The surface this binder covers is built mostly from helices of an HTH MarR-type domain-containing protein. It mixes exposed aliphatic side chains with arginines and glutamates, and includes a short stretch of backbone open to hydrogen bonding. The binder is a nanobody, numbered sequentially along its chain rather than by an antibody scheme. Every structure and binding effect described here is computed, and none is measured.

Target sequence: MNISSGMVVAARHWRRICQSTLVNYGISEACAVPLLMIGRLGEGVRQVTVAHAAGMESPSLVRLLDQLCNAGYACRTEDPNDRRAKCLSLTDSGRELVQSVEAELVRLRGDVLAGISPADLEAALRVIRAFESAVQLPAVPS

Starting nanobody: DVQLQASGGGSVQAGGSLRLSCVASQNLYFFFAMGWYRQVPGSQRERVALIYDDYIIYAGSVEGRFTISRDNAKNSIYLQMNNLKPEDSAVYYCRASLYKTYWGQGTQVTVSS

This is the structural model for those sequences.
């Protein structure tokens, strides 16, 4: 088994599973990424921080945030300490959607990993960390 | 379910140091993000420091003075707080995100001038 090519194939298959699941919640994968990131990083997070964390160019993020705001899931406000910066939060509907989607994704991950021992999971994580460490990551502005 | 146990608060004079600890009931790789927040009475909780993947984010007011770290073998994250100022006085909470947000109980940090 080739670990590097296997990782690429596994990531594609996992992404396809997630996309199929997200259809049930009426949200595209593209919109789900920034939506879930706001919850994971904490409401009040700066837009530039979400762009960096999601590996996404700012114009692409703005378009997706526009869609999320128009759908009533997210909102933008000015940073009180920097009027040029936008901070992101969730509406009540957005919070409910995030919780539901995240719970389903955690359940799916649990099903995929069922029967894998803790020792094997730790070994797999060491392999993933080795690949991640091959890339220098920039500091993320607060 | 997930439990977070925070400790390490206390009283210290300005310029001093404290180290906060948070032990999770699960392996830290399980969480999407972990971090520290603080709250003074009458204000909303504010993010102090956060780890997501390999990125670390600090609030501007604490950058250079505070250091967040994790020890995966002990299922723990830490907040080393150096050169403490009276405005750092607050209740500090550890936070972890998964399908929902988990909070530890608060630990009081008091910095006297």
């Amino acid at each position: 088994m080739n670990i590097s090519s296997g990782m690429v194939v596994a990531a594609r298959h996992w992404r396809r599973i997630c996309q199929s699941t997200l259809v049930n919640y009426g949200i595209s994968e593209a919109c789900a990424v920034p939506l879930l990131m706001i919850g994971r990083l904490g409401e009040g997070v700066r837009q530039v921080t979400v762009a960096h964390a999601a590996g996404m160019e700012s114009p692409s993020l703005v378009r997706l945030l526009d869609q999320l705001c128009n759908a009533g899931y997210a909102c933008r406000t000015e940073d009180p300490n920097d009027r040029r910066a936008k901070c992101l939060s969730l509406t009540d509907s957005g919070r409910e959607l995030v919780q539901s989607v995240e719970a389903e994704l955690v359940r799916l991950r649990g099903d995929v990993l069922a029967g894998i021992s803790p020792a094997d999971l730790e070994a797999a994580l060491r392999v993933i960390r080795a690949f991640e460490s091959a890339v220098q990551l920039p500091a993320v502005p607060s | 379910d997930v439990q977070l146990q925070a400790s390490g608060g206390g009283s210290v004079q300005a310029g001093g140091s404290l180290r906060l600890s948070c032990v999770a009931s699960q392996n830290l790789y399980f969480f999407f993000a972990m971090g520290w927040y603080r709250q003074v009475p009458g204000s909303q909780r504010e993010r102090v420091a956060l780890i997501y993947d390999d990125y670390i984010i600090y609030a501007g007011s604490v950058e250079g003075r505070f250091t967040i770290s994790r020890d995966n073998a002990k299922n723990s994250i830490y907040l080393q707080m150096n050169n403490l100022k009276p405005e750092d006085s607050a209740v500090y909470y550890c936070r972890a995100s998964l399908y929902k947000t988990y909070w530890g109980q608060g630990t009081q940090v008091t910095v006297s001038s």

In the starting model, the binder's F32, R47, R95 and S97 gather around target G39, R40 and L41. CDR1 also reaches target L125 and R129, CDR2 lies over target T49, H52, A53 and the C-terminal tail, and CDR3 covers target E102, A103 and V106. Each step makes one or two replacements in the working design, the best sequence so far, and is judged against it.

When it comes to Y29I, in CDR1, predicted binding gets far worse. The tyrosine lies against target L125 and R129 and hydrogen-bonds to the arginine, whereas the isoleucine variant cannot be placed reliably on the target. Isoleucine is hydrophobic but short and branched, so it may be a poor substitute for a flat ring with a polar tip. Y29 stays.

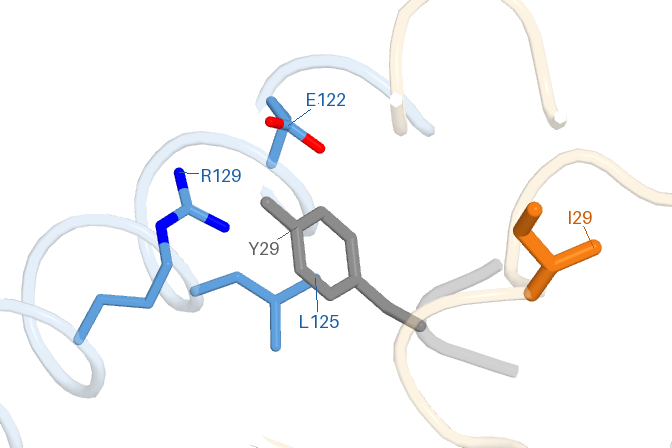
Y29I laid onto the earlier pose, with the old side chain gray, the new one orange, and target E122, L125 and R129 blue. The close-ups each come from a single predicted structure, whose polar contacts are dashed; the text follows the consensus of the predictions, so the two can differ.

Variant S97F, in CDR3, behaves as an improved binder in the model. Serine touches target R40 and hydrogen-bonds to its backbone. Phenylalanine gives up that bond but spreads across target G39, R40 and E102. Arginine and glutamate both have hydrocarbon stems on which a ring can rest, and the broader packing plausibly outweighs the lost bond. S97F enters the working design.

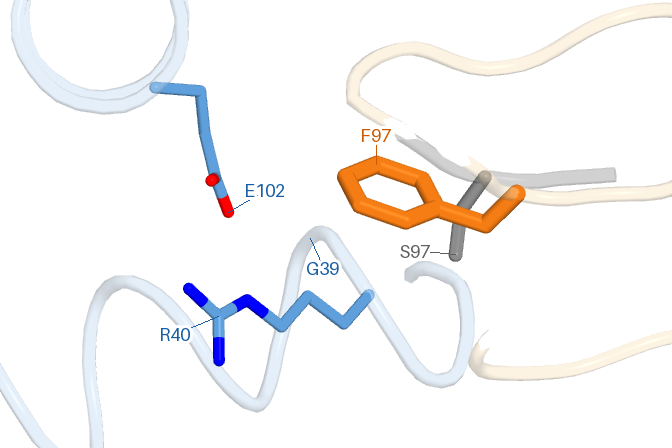
S97F beside target G39, R40 and E102.

With F32Y in CDR1 and Y52D in CDR2, predicted binding weakens sharply. Beforehand, F32 rests on target M37, R40 and L41, while Y52 covers target L41, T49 and A53 and hydrogen-bonds to H52. Afterwards no dependable complex emerges. A carboxylate beside leucine and alanine could be costly to bury, as could the added hydroxyl at position 32, but the two effects cannot be separated. Neither replacement is kept.

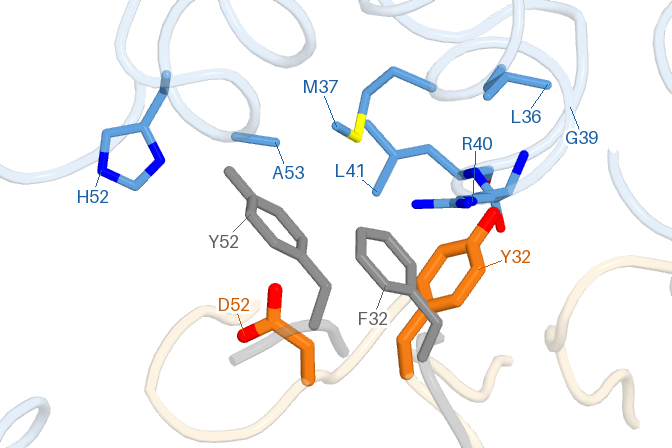
Y52D and F32Y laid onto the earlier pose, near target M37, R40, L41, H52 and A53.

The pair Y29S and F97P seems to diminish computed affinity. Serine only grazes target L125 and R129, where tyrosine packs, and proline retains target R40 while losing G39 and E102. Both positions give up an aromatic surface, so either may contribute, and both rings are retained. The contacts do not explain why this pair costs less than Y29I does alone.

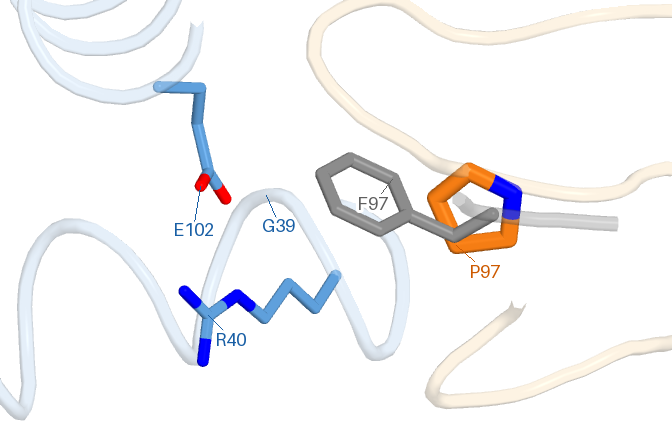
F97P beside target G39, R40 and E102.

Introduce Y52E with F97A and the result is a steep decline in predicted binding. The pair removes one ring from target L41, T49 and A53 and another from target G39, R40 and E102, leaving the binder's placement uncertain. An acid at position 52 again accompanies a large loss, though again with a second replacement that could share the blame. The working design is unchanged.

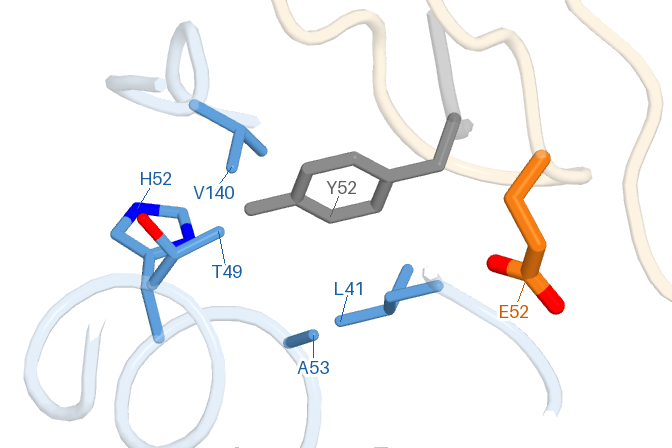
Y52E among target L41, T49, H52, A53 and V140.

As for F30W, in CDR1, modelled binding stays about where it was. Phenylalanine contacts target L125, while the larger tryptophan merely brushes target L113. Losing that packing has no evident cost, which suggests that it contributes little. F30 remains.

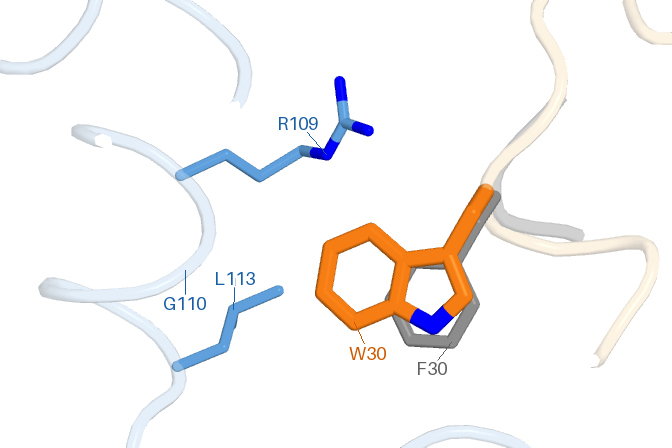
F30W near target R109, G110 and L113, with the old binder laid onto the new pose.

The variant carrying R95G and Y99D, both in CDR3, behaves as a severely compromised binder in the prediction. R95 hydrogen-bonds to the backbone of target G39, R40 and L41, and Y99 leans on target V106; the variant has no trustworthy pose. Glycine cannot replace arginine's fan of hydrogen-bond donors, and aspartate is a poor partner for valine. Either could account for the loss, and both are discarded.

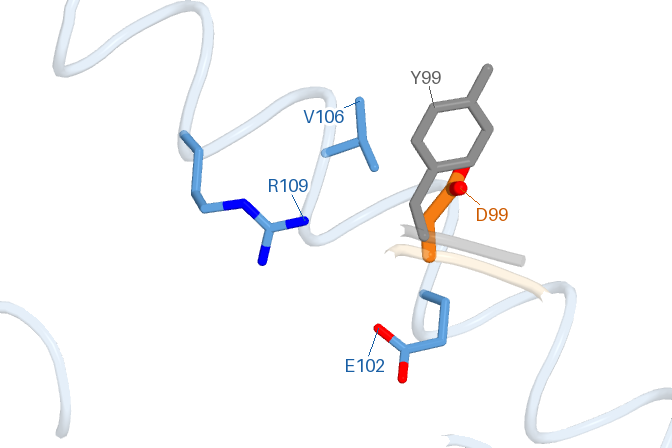
Y99D laid onto the earlier pose, beside target E102, V106 and R109.

With D54S, in CDR2, predicted binding holds steady. Aspartate makes only glancing contact with target R129, and serine does the same with target E132. Elsewhere, binder K100 comes to rest on target Q99 without evident benefit. Neither short side chain appears to engage this charged patch, and the working design keeps D54.

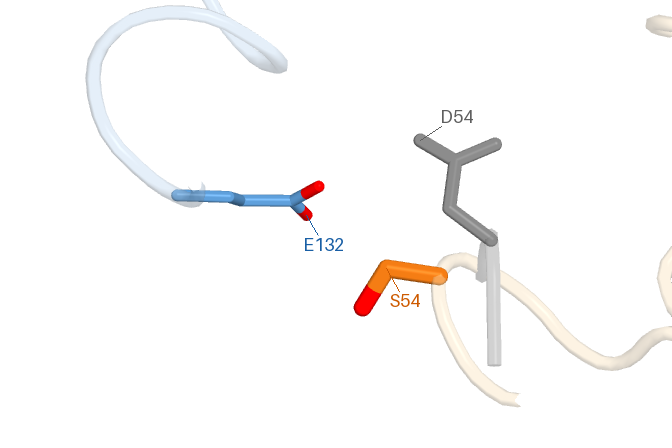
D54S near target E132, with the old binder laid onto the new pose.

Y58N, also in CDR2, seems to leave computed affinity intact. Neither tyrosine nor asparagine holds a lasting contact with the target here, which probably explains the tolerance. Binder A33 picks up target L41 as binder I57 leaves target T49, with no net advantage. The replacement is not adopted.

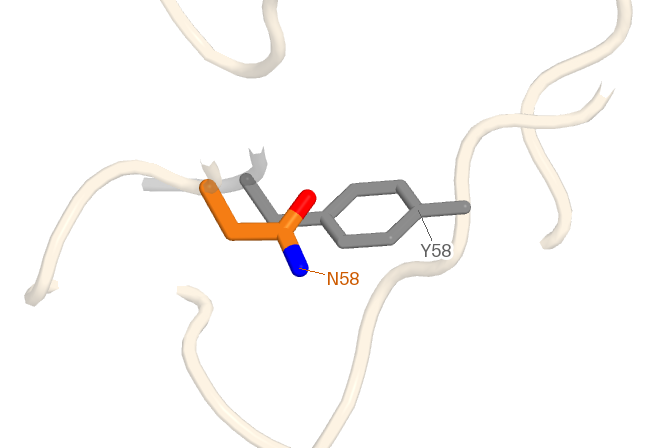
Y58N, with no target residue close enough to be drawn.

Introduce F30G and there is no appreciable shift in predicted binding. Packing on target L125 gives way to a faint touch on target R109. Binder Y29 and K100 gain target P118 and Q99 respectively, while binder Y52 and I57 lose target A53 and T49. Since both tryptophan and glycine are tolerated, this side chain appears peripheral. F30 is left in place.

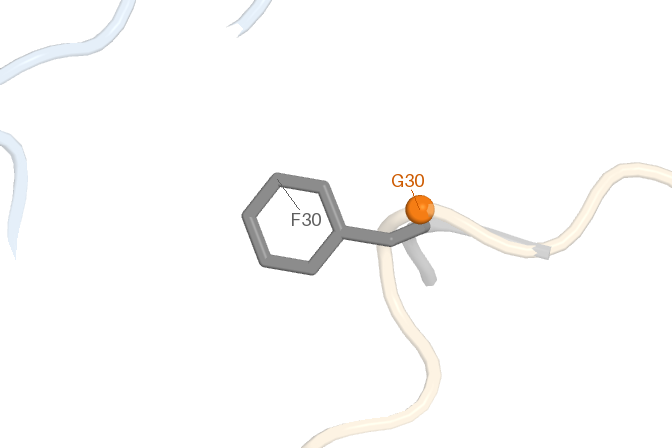
F30G, with the old binder laid onto the new pose and no target residue near enough to be drawn.

When it comes to D54R with Y55L, in CDR2, predicted binding gets better. Where aspartate scarcely reaches target R129, arginine lies along it, forms a salt bridge with target E132 and hydrogen-bonds to target S133. These gains may offset the closeness of two positive charges. Position 55 moves from target H52 and L137 to A53 and V140, suitably nonpolar partners for leucine, and binder K100 gains target Q99. Neither replacement can be credited alone, and both join the working design.

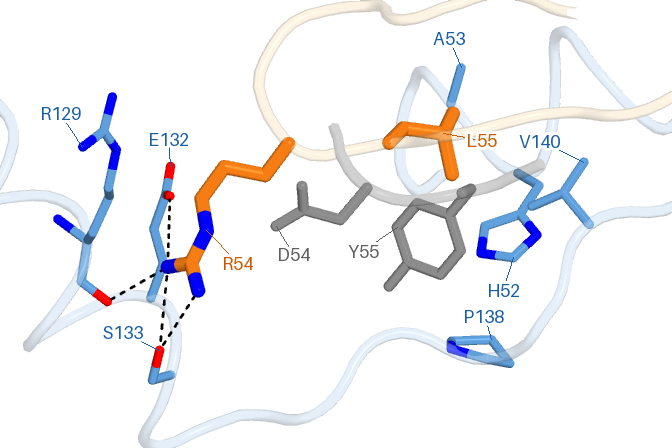
Y55L and D54R with target H52, A53, R129, E132, S133 and V140.

Variant Y29E is modelled as a much poorer binder. The tyrosine now sits against target E122 and L125, and with glutamate no convincing arrangement is found. The replacement removes the ring and would bring a negative charge near target E122, both plausible penalties. Y29 is retained.

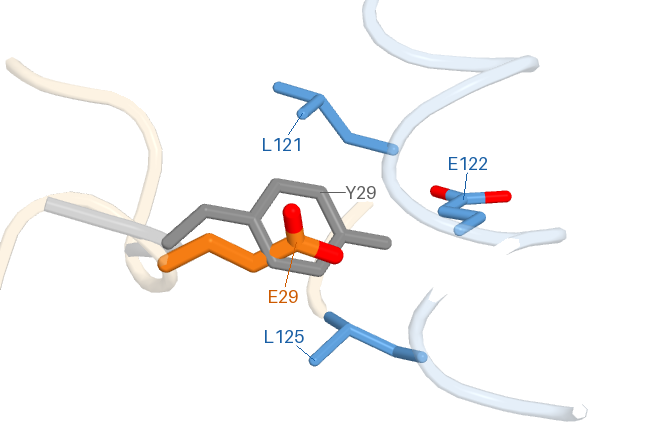
Y29E laid onto the earlier pose, beside target L121, E122 and L125.

With L50I, in CDR2, expected binding is essentially unchanged. Leucine packs against target L41, whereas its isomer, branched nearer the backbone, only skims it. This contact can apparently loosen at little cost, perhaps because binder Y52 also covers L41. The working design keeps leucine.

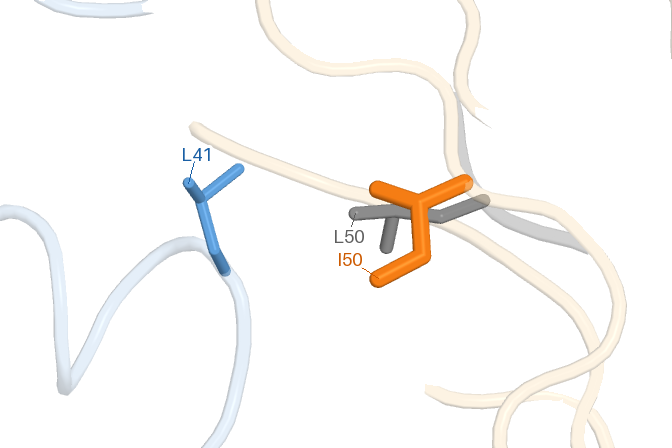
L50I beside target L41.

L55E seems to diminish predicted affinity greatly. Leucine's contacts with target A53 and V140 disappear, and glutamate manages only a light touch on target H52. As a single replacement, this ties the loss to position 55. The likely reason is that a carboxylate gains too little from a nonpolar patch to repay shedding its water. L55 stays.

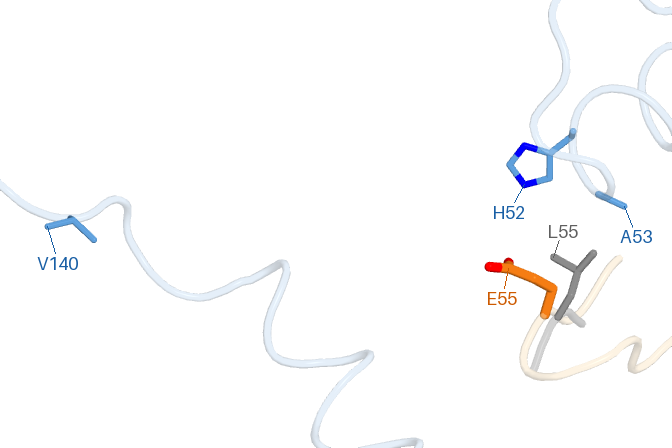
L55E near target H52, A53 and V140.

Introduce Y52W with Y99R and what follows is a large decline in computed binding. In the working design, Y52 fits against target M37, R40 and L41, and binder Y99 against target Q99, E102 and A103. The variant cannot be positioned with confidence. The indole may be too bulky, or arginine may pack less well than a ring, but the step does not distinguish these. Both tyrosines remain.

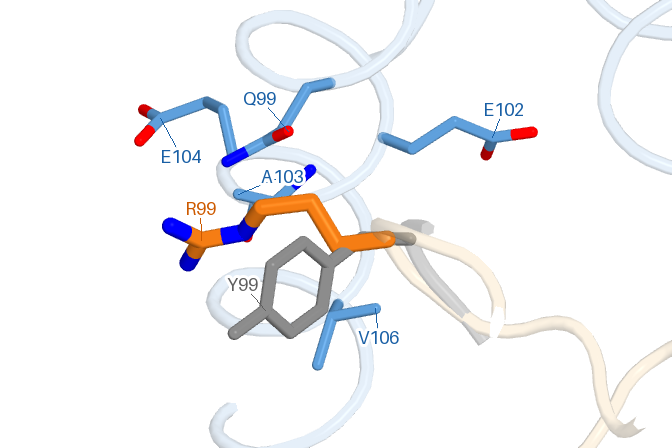
Y99R laid onto the earlier pose, near target Q99, E102, A103 and V106.

In the case of F32P, predicted binding gets better. Phenylalanine contacts target R40 and R109; proline keeps only R40, and the neighbouring binder A33 now settles on that arginine too. Proline restricts the backbone and may hold CDR1 in a favourable shape, or its smaller size may permit a closer approach. The contacts alone do not establish the cause. F32P is carried forward.

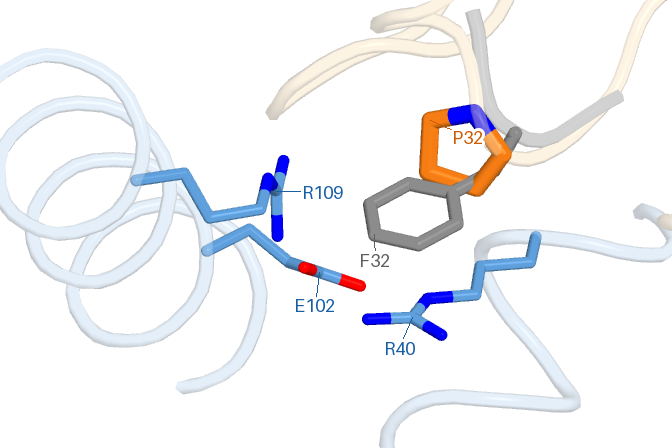
F32P beside target R40, E102 and R109.

Variant Y99K behaves as a weaker binder in the model. Tyrosine spans target Q99, E102 and A103, while lysine shifts to target A103 and V106 and makes no salt bridge with E102. Binder R54 also loses its like-charge approach to target R129, yet this does not rescue the variant. A broad ring appears to suit this helix better than a flexible charged chain, and Y99 is kept.

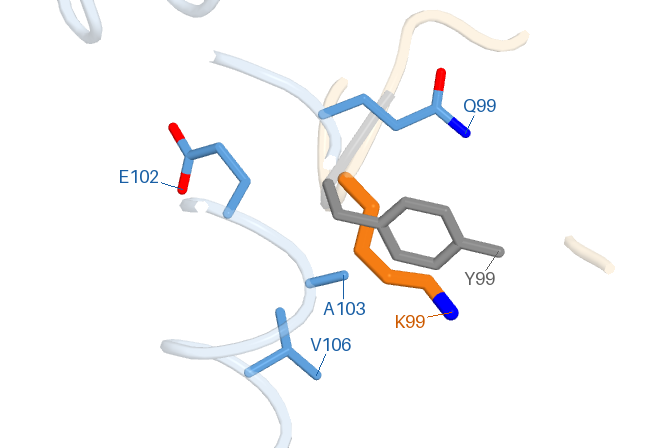
Y99K beside target Q99, E102, A103 and V106.

With D53E, in CDR2, predicted binding holds about level. Aspartate forms a salt bridge with target R129 but sits near the like charge of target E132. Glutamate has no persistent target contact, and binder R54 no longer crowds target R129. Attraction and repulsion are lost together and may roughly cancel. D53 stays.

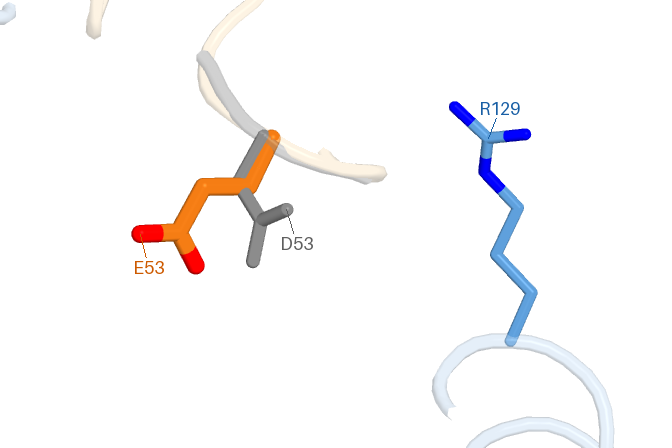
D53E near target R129.

The best design overall carries F32P, D54R, Y55L and S97F. It is predicted to bind far better than the starting nanobody, and its interface is modelled with confidence.

Final nanobody: DVQLQASGGGSVQAGGSLRLSCVASQNLYFFPAMGWYRQVPGSQRERVALIYDRLIIYAGSVEGRFTISRDNAKNSIYLQMNNLKPEDSAVYYCRAFLYKTYWGQGTQVTVSS

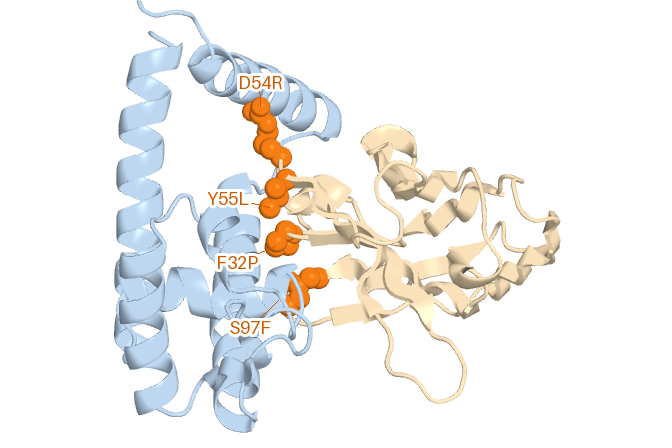
The final complex, with the target pale blue, the binder pale orange and the side chains that differ from the start as orange spheres.

The predictions favour a binder that surrounds target G39, R40 and L41 with both hydrogen-bond donors and nonpolar surface. Binder R47 and R95 bond to the backbone there, while F97, Y52 and a compact P32 supply packing. Single replacements support phenylalanine at 97 and proline at 32. The case for Y52 and R95 rests on contacts and paired replacements, and that for R47 on contacts alone.

Around this centre, the models prefer tyrosine at binder position 29, against target L121, E122 and L125, and tyrosine at 99, against target Q99, E102 and A103. They also favour arginine at 54, reaching target E132, in combination with leucine at 55, beside target A53. Binder positions 30, 50, 53 and 58 tolerate the replacements tried but gain nothing from them. The predictions argue against giving up the rings at 29, 97 and 99, and against acids at 29, 55 and probably 52. Although this surface carries many charges, much of the binding predicted for it appears to come from uncharged side chains lying closely against it.